The target is a DUF427 domain-containing protein, possibly just one domain of it: MKAVWKGATLAESEKTAVVENNHYFPPDSINKEYFRGSDKHTICPWKGKASYYHIIVGDQLNADAAWYYPAPKKAAAHIKNYLAFWHGVEVRE

The starting binder was a 118-residue nanobody (VHH): QVQLVESGGGLVQPGGSLRLSCAASGFTFSADLDIWVRQAPGKGPEWIAYIYESGSIYRDDSTKGRFTISRDNAKNTLYLQMTSLKPEDTALYYCARFSRSSGNRLYRGPGTQVTVSS

The two are predicted to dock like this:
Amino acid sequence: MKAVWKGATLAESEKTAVVENNHYFPPDSINKEYFRGSDKHTICPWKGKASYYHIIVGDQLNADAAWYYPAPKKAAAHIKNYLAFWHGVEVRE
Amino acid sequence: QVQLVESGGGLVQPGGSLRLSCAASGFTFSADLDIWVRQAPGKGPEWIAYIYESGSIYRDDSTKGRFTISRDNAKNTLYLQMTSLKPEDTALYYCARFSRSSGNRLYRGPGTQVTVSS
């Protein structure tokens, strides 16, 4: 699986977890140079509190386009710190 | 023509302080995000502090507690107050602006040099 935006490979792994039709990428599979911290948080009732990253490729910014759970609830422990993508990030084989 | 212009850089001794300014002009859209970025020679750009449209602030861990971002909307000016400066803070500092209404484009200024050296 690859996560791609504006021609950049953001993450690549054969060991993604699929939860609610989202591919969650292991934290060691991301290209950190494209990610910047965000203060956005959301609450999932069973996964816990999600944190977000901004994605930047050259002079293009995709705000809050990745999320992860740094302290997930028990049912989501297997995706701790895994990244999922939205906002037009292509996830493909 | 949109423009971001930084000022306030210079040579300062370790432990010193500087206040950088970024004057914005010519923008026809409101910003969703204003950012201070630094880039040392041979390094990638580092986003050190951000301020959102709401006024919420994000600070990068590496400068936490030493650098404070602020904005004066009446003057359309972004500020970075830097304290306890270290030689590793030596870099080109520039401001950047993002708005979803302008697509995904991040606008930046030419930057102001900060050099921390004894």

Positions are numbered sequentially along each chain, not by an antibody scheme. The site combined a hydrophobic patch on the target's strands, I56 and L61, with the acidic loop residues D39, D59 and D64. The nanobody's framework W47 lay against target R36, I56 and L61, CDR2 covered target G37 to D39, and CDR3 ran along target D59 to L61, pairing backbone to backbone. All structures and binding changes described here came from computation, not from experiment. Each variant was built on the best design up to that point, which I call the working design.

The first variant combined R100→I, N104→Q and L106→N in CDR3, and was predicted to be strongly damaging. R100 had formed a salt bridge with target D64, while N104 and L106 had made backbone hydrogen bonds to target L61 and D59, respectively. Isoleucine cannot keep a salt bridge, but the variant had no reliable bound structure, so the cause stayed open.

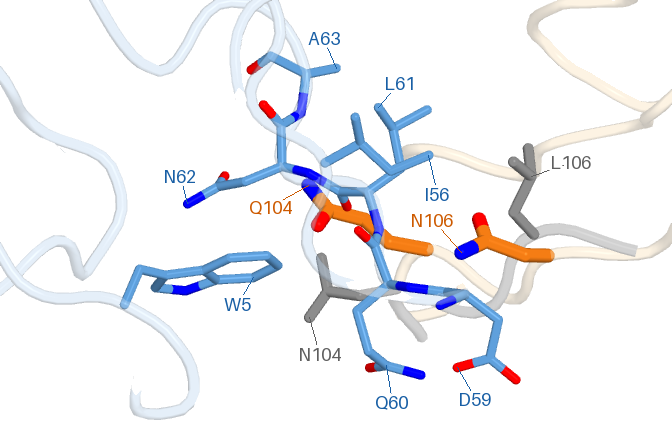
N104→Q and L106→N laid onto the earlier pose near target D59, Q60 and L61, with old side chains gray, new ones orange and target residues blue. Dashes in these pictures mark polar contacts in a single prediction; the text follows the consensus of the predictions, so the two can differ.

Y52→F and Y58→L in CDR2, with F98→R in CDR3, were predicted to be highly deleterious. Y52 had hydrogen-bonded to target D39 and H54, Y58 had covered target G37 to D39, and F98 had rested on target L61. No convincing complex emerged. Losing a hydroxyl, shrinking a ring and putting a charge beside a leucine could each have contributed.

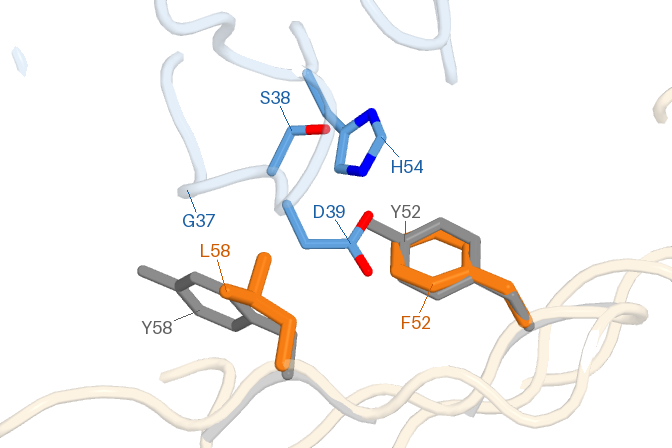
Y52→F and Y58→L laid onto the earlier pose beside target G37, S38, D39 and H54.

Pairing Y52→N with F98→L was predicted to be severely damaging. The binder could not be placed with confidence. Both swaps shortened an aromatic side chain, perhaps leaving target D39, H54 and L61 out of reach.

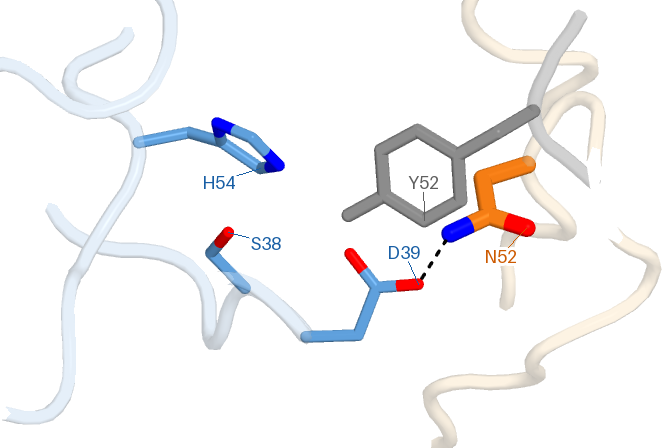
Y52→N beside target S38, D39 and H54.

Next came S56→F, Y58→Q and N104→L, predicted to be strongly deleterious. Binder S56 had only grazed target D39, whereas Y58 had covered that loop and N104 had sat against target W5 and Q60. Hydrophobic groups may have suited these partly polar surroundings poorly, though there was no dependable structure to check.

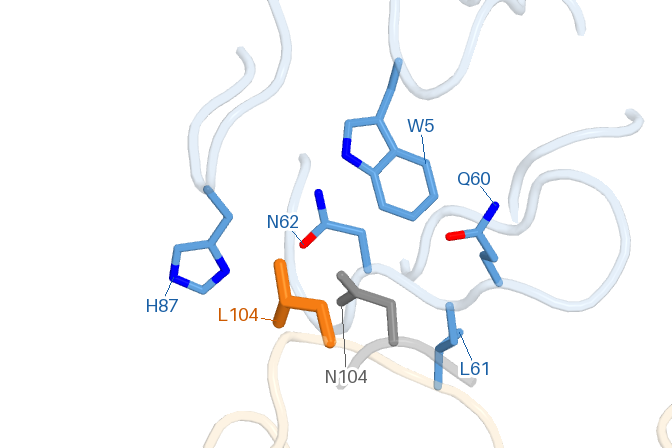
N104→L among target W5, Q60 and L61.

The combination of Y52→R, S99→N and L106→I was predicted to be strongly advantageous. R52 gave up tyrosine's hydrogen bond to target H54, but bonded to target S38 and formed salt bridges with both D39 and D64. Nearby, binder Y50 moved its hydrogen bonding from the target's G37 backbone to D39. I106 kept the backbone bond to target D59 and leaned on I56 and L61, while position 99 made no lasting contact either way. A long cation between two carboxylates is an appealing explanation, although this variant did not isolate it. All three swaps entered the working design.

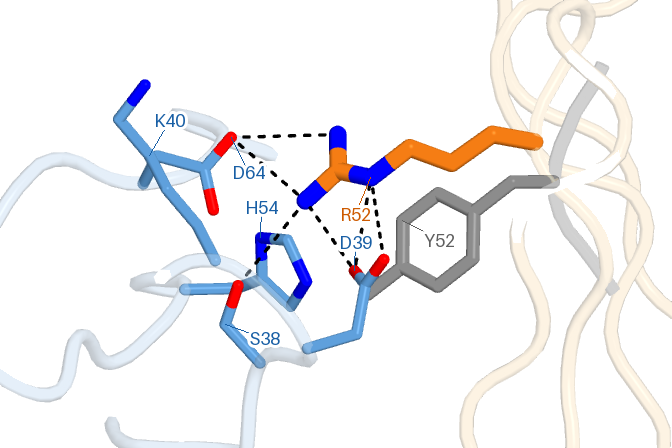
Y52→R with target S38, D39, H54 and D64.

L33→W in CDR1, together with R52→E and F98→W, was predicted to be very damaging. L33 had barely reached target H54 and L61, and F98 had lain on L61. No trustworthy pose remained. Replacing the arginine between target D39 and D64 with another acid plausibly caused repulsion, though the two bulky indoles could not be judged separately.

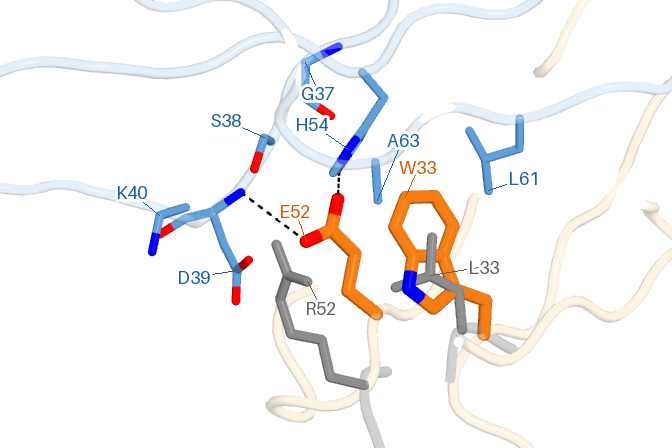
R52→E and L33→W near target D39, H54, L61 and A63.

E53→D with N104→T was predicted to be beneficial. Neither acid at binder position 53 held a steady contact. T104 preserved the backbone bond to target L61 and the packing against Q60, and added a hydrogen bond to Q60 and contact with target W5. Threonine offers a hydroxyl and a methyl, which may suit a spot between an amide and an indole, but an indirect effect of D53 remained possible. Both swaps were carried forward.

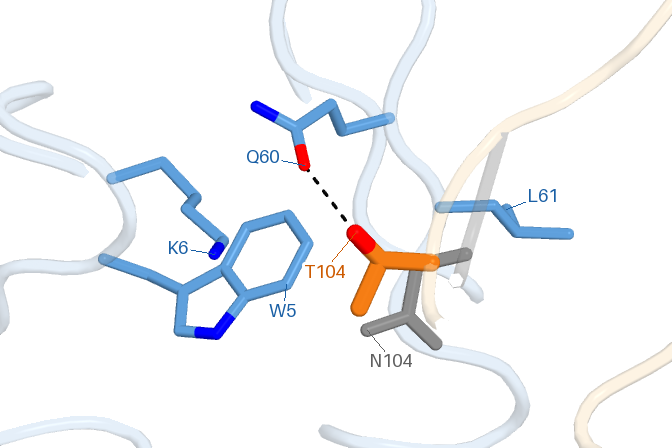
N104→T beside target W5, Q60 and L61.

A variant carrying R52→Y, S56→R and I106→L was predicted to be highly deleterious. Y52 hydrogen-bonded to target H54 and the D39 backbone, but both salt bridges from position 52 disappeared, as did binder Y50's bonds to D39. L106 still lay on the hydrophobic patch. R56 made its own salt bridge to target D39, which suggests that a positive charge nearby was not enough to make up the loss.

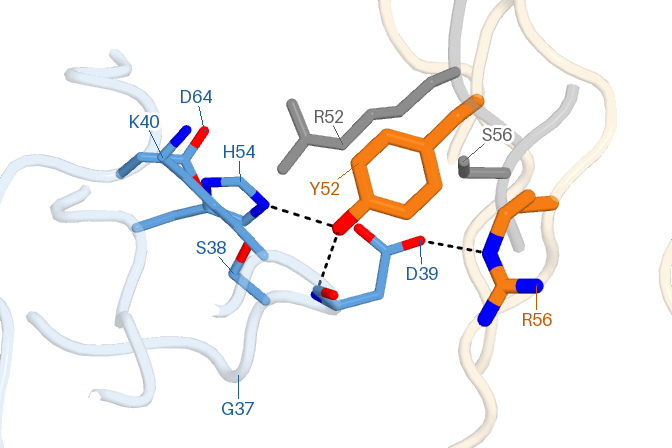
R52→Y and S56→R around target D39, H54 and D64.

Swapping R52→N and Y58→K together was predicted to be severely damaging, and gave no credible complex. Asparagine lacks the charge and length with which R52 had reached target D39 and D64, and lysine lacks the flat face Y58 had laid over target G37 to D39. Either loss might have mattered.

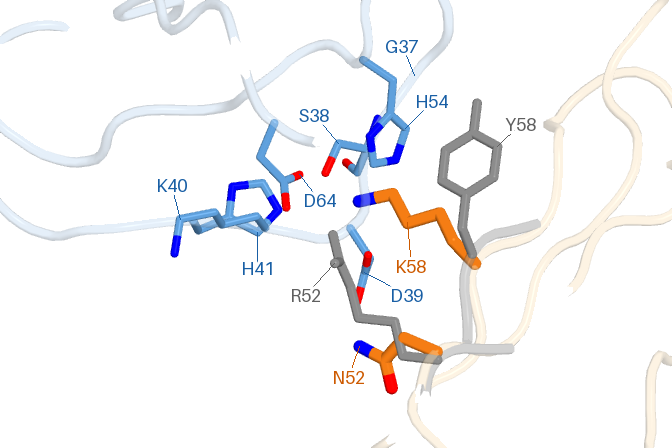
R52→N and Y58→K laid onto the earlier pose near target G37, S38, D39 and D64.

The double reversion R52→Y and I106→L was predicted to be deleterious. Y52 touched target D39 and bonded to H54 without replacing the salt bridges, and binder Y50 slipped back to the target's G37 backbone. L106 kept the backbone bond to target D59 and the contact with L61, so position 52 looked the likelier cause. The penalty was smaller than when S56→R accompanied the same pair, implying that R56 had been a burden there despite its salt bridge.

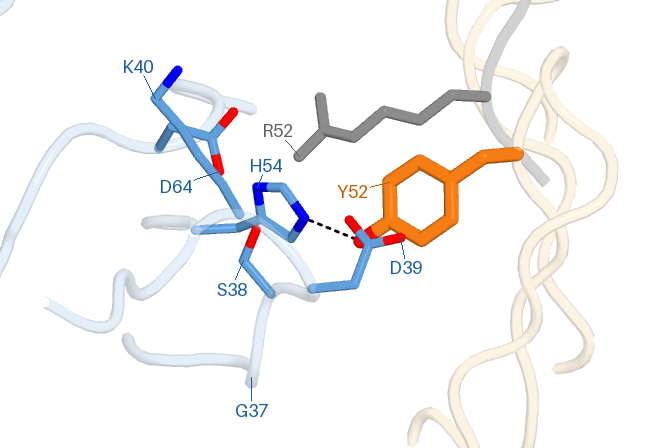
R52→Y beside target S38, D39, H54 and D64.

For Y50→T plus F98→Y, the predicted effect was strongly damaging. Y50 had both packed against and hydrogen-bonded to target D39 and H54, a reach threonine probably could not match. Y98 would also have brought a hydroxyl toward target L61. Without a reliable pose, neither explanation could be confirmed.

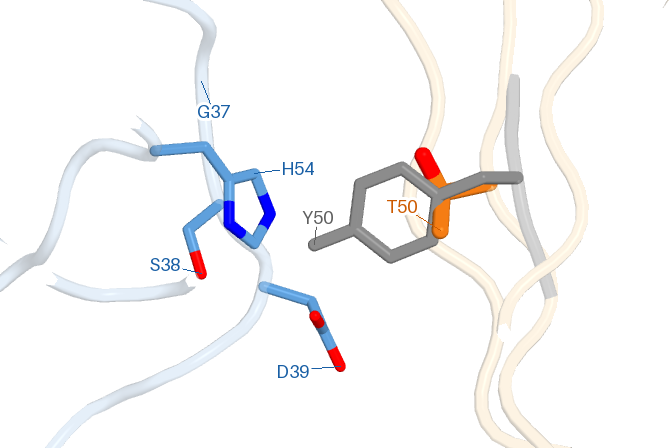
Y50→T laid onto the earlier pose near target D39 and H54.

F98→W with R105→Q was predicted to be neutral. W98 stayed on target L61 and extended to A63, while Q105 lost arginine's salt bridge and only brushed target D59. Binder S56 also gained a hydrogen bond to target D39. Gains and losses may have cancelled, or both swaps may have mattered little. The working design kept F98 and R105.

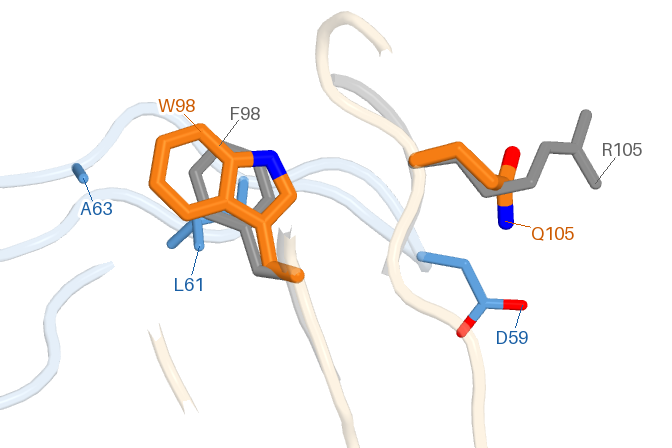
F98→W and R105→Q with target D59, L61 and A63.

The CDR3 pair F98→M and I106→K was predicted to be highly deleterious. Both old side chains had rested on target L61, and the variant found no well-defined binding position. Burying a lysine against a hydrophobic patch is usually costly, and flexible methionine may have been a poor substitute for the ring.

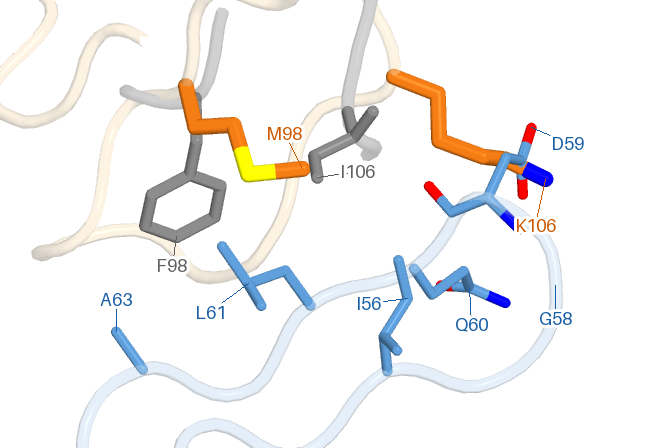
F98→M and I106→K laid onto the earlier pose by target I56, D59 and L61.

Introducing L33→W, D34→M and R100→Y was predicted to be advantageous. Where leucine had hardly touched the target, W33 packed against target H54 and A63. R100 no longer had a steady partner by this stage, and Y100 settled on target A63. Position 34 made no regular contact before or after. Binder R105 gained packing on target D59, while W47 lost its contact with target H54. The two rings plausibly filled unused space, although M34 might have helped from within the nanobody. All three joined the working design.

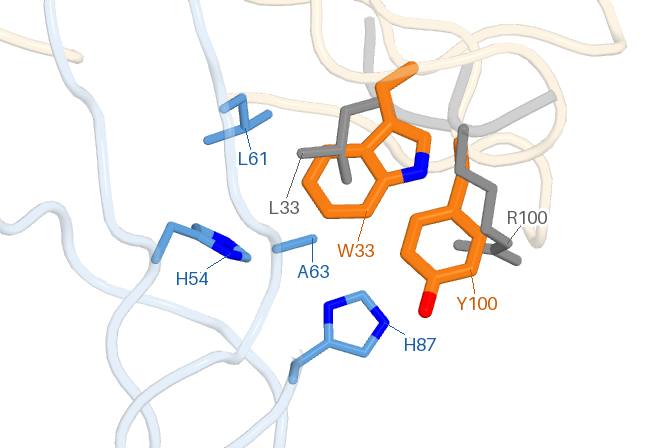
L33→W and R100→Y near target H54, L61, A63 and H87.

F98→V, T104→N and R105→Y were together predicted to be very damaging. V98 still touched target L61, but N104 lost threonine's contacts with target W5 and Q60, and Y105 traded the salt bridge to target D59 for packing on Q60. Binder W47 also came off target L61, and Y100 off target A63, suggesting a loosening that spread beyond the swapped positions.

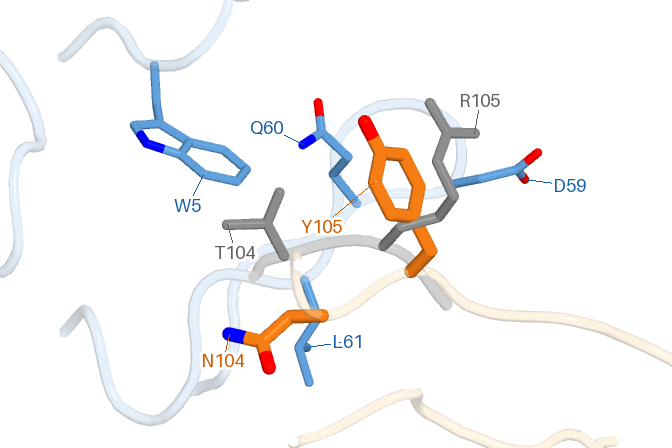
T104→N and R105→Y beside target W5, D59, Q60 and L61.

With R52→E, N99→G and T104→N, the prediction was strongly deleterious. No dependable complex was obtained. The variant put an acid where R52 had paired with target D39 and D64, and removed the threonine that had engaged target W5 and Q60. N99 had had no stable contact to lose, though glycine might have made CDR3 floppier.

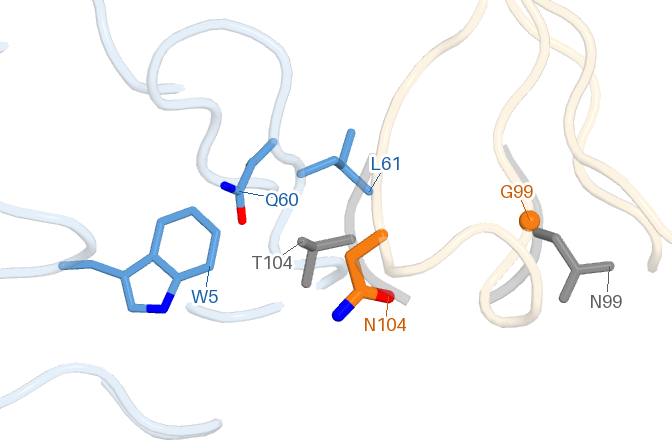
T104→N and N99→G with target W5, Q60 and L61.

The set W33→L, R52→E and T104→N was predicted to be severely damaging. L33 lost the packing on target H54 and A63. E52 hydrogen-bonded to target H54 and the D39 backbone, but sat close to D39's negative charge, and binder Y50 let go of D39. N104 kept several contacts, though not the hydrogen bond to target Q60. The new hydrogen bonds apparently could not offset the charge mismatch and lost contacts.

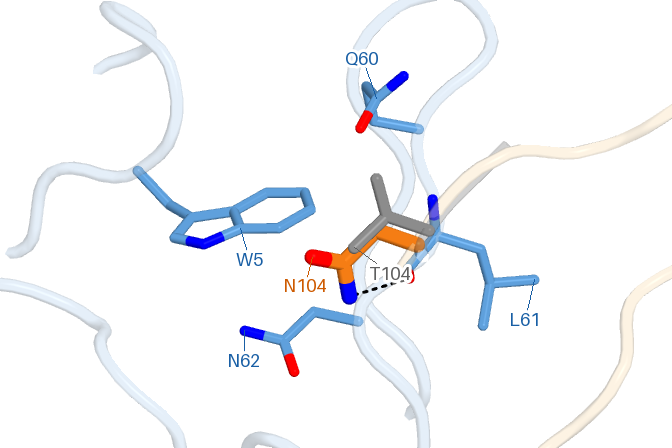
T104→N among target W5, Q60, L61 and N62.

Y100→T, R105→K and I106→H were predicted to be highly deleterious as a group, and left the binding mode unresolved. Lysine retained the charge that had paired with target D59. Suspicion therefore fell more on the polar histidine facing target I56 and L61, or on losing the ring over target A63, but none of the swaps was tested alone.

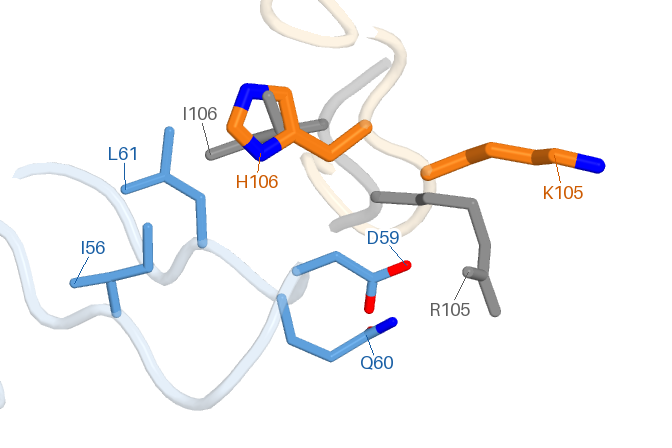
I106→H and R105→K laid onto the earlier pose near target I56, D59 and L61.

Combining W33→S, S56→R and Y100→N was predicted to be strongly damaging. Small polar residues replaced both rings that had met target A63, and a long arginine replaced a serine at the edge of target D39. Lost packing was a reasonable guess, but no reliable structure supported it.

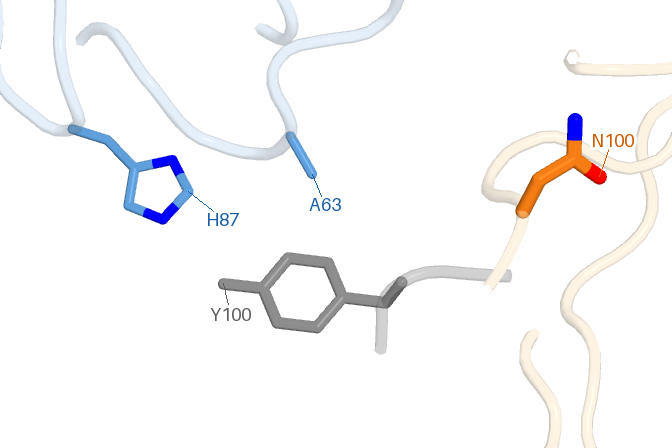
Y100→N laid onto the earlier pose beside target A63 and H87.

The best design overall carried L33→W, D34→M, Y52→R, E53→D, S99→N, R100→Y, N104→T and L106→I. Together these swaps were predicted to be strongly beneficial relative to the start, and the interface was modelled with confidence.

Its sequence was: QVQLVESGGGLVQPGGSLRLSCAASGFTFSADWMIWVRQAPGKGPEWIAYIRDSGSIYRDDSTKGRFTISRDNAKNTLYLQMTSLKPEDTALYYCARFNYSSGTRIYRGPGTQVTVSS

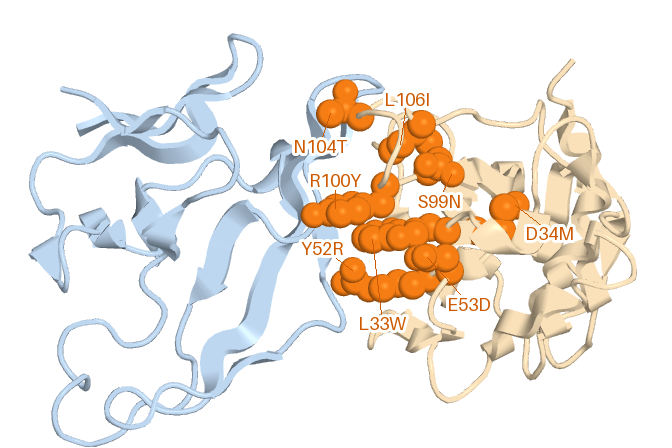
The whole final complex, with the target pale blue, the binder pale orange and side chains that differ from the start as orange spheres.

For this target, the predictions favored a binder that matched the acidic loops and covered the hydrophobic surface beside them. In CDR2, that meant arginine at 52 bridging target D39 and D64, supported by Y50 bonding to target D39 and H54 and by Y58 lying over target G37 to D39. Around target I56 and L61, they favored nonpolar packing from W47, I106 and F98, with tryptophan at 98 tolerated in one pairing. Large aromatics at 33 and 100 extended that cover to target H54 and A63. In CDR3, positions 104 and 106 held the backbone pairing with target L61 and D59, with threonine at 104 also engaging target W5 and Q60. R105 paired with target D59, though that bridge could be lost without a net predicted cost alongside W98. M34, D53 and N99 came along without a demonstrated role.

The predictions disfavored variants with an acid or asparagine at 52, arginine at 56, charged or polar residues at 106, or small replacements for the interface aromatics. Because every variant changed several positions, these preferences are inferences from combinations, with the most consistent support for arginine at 52.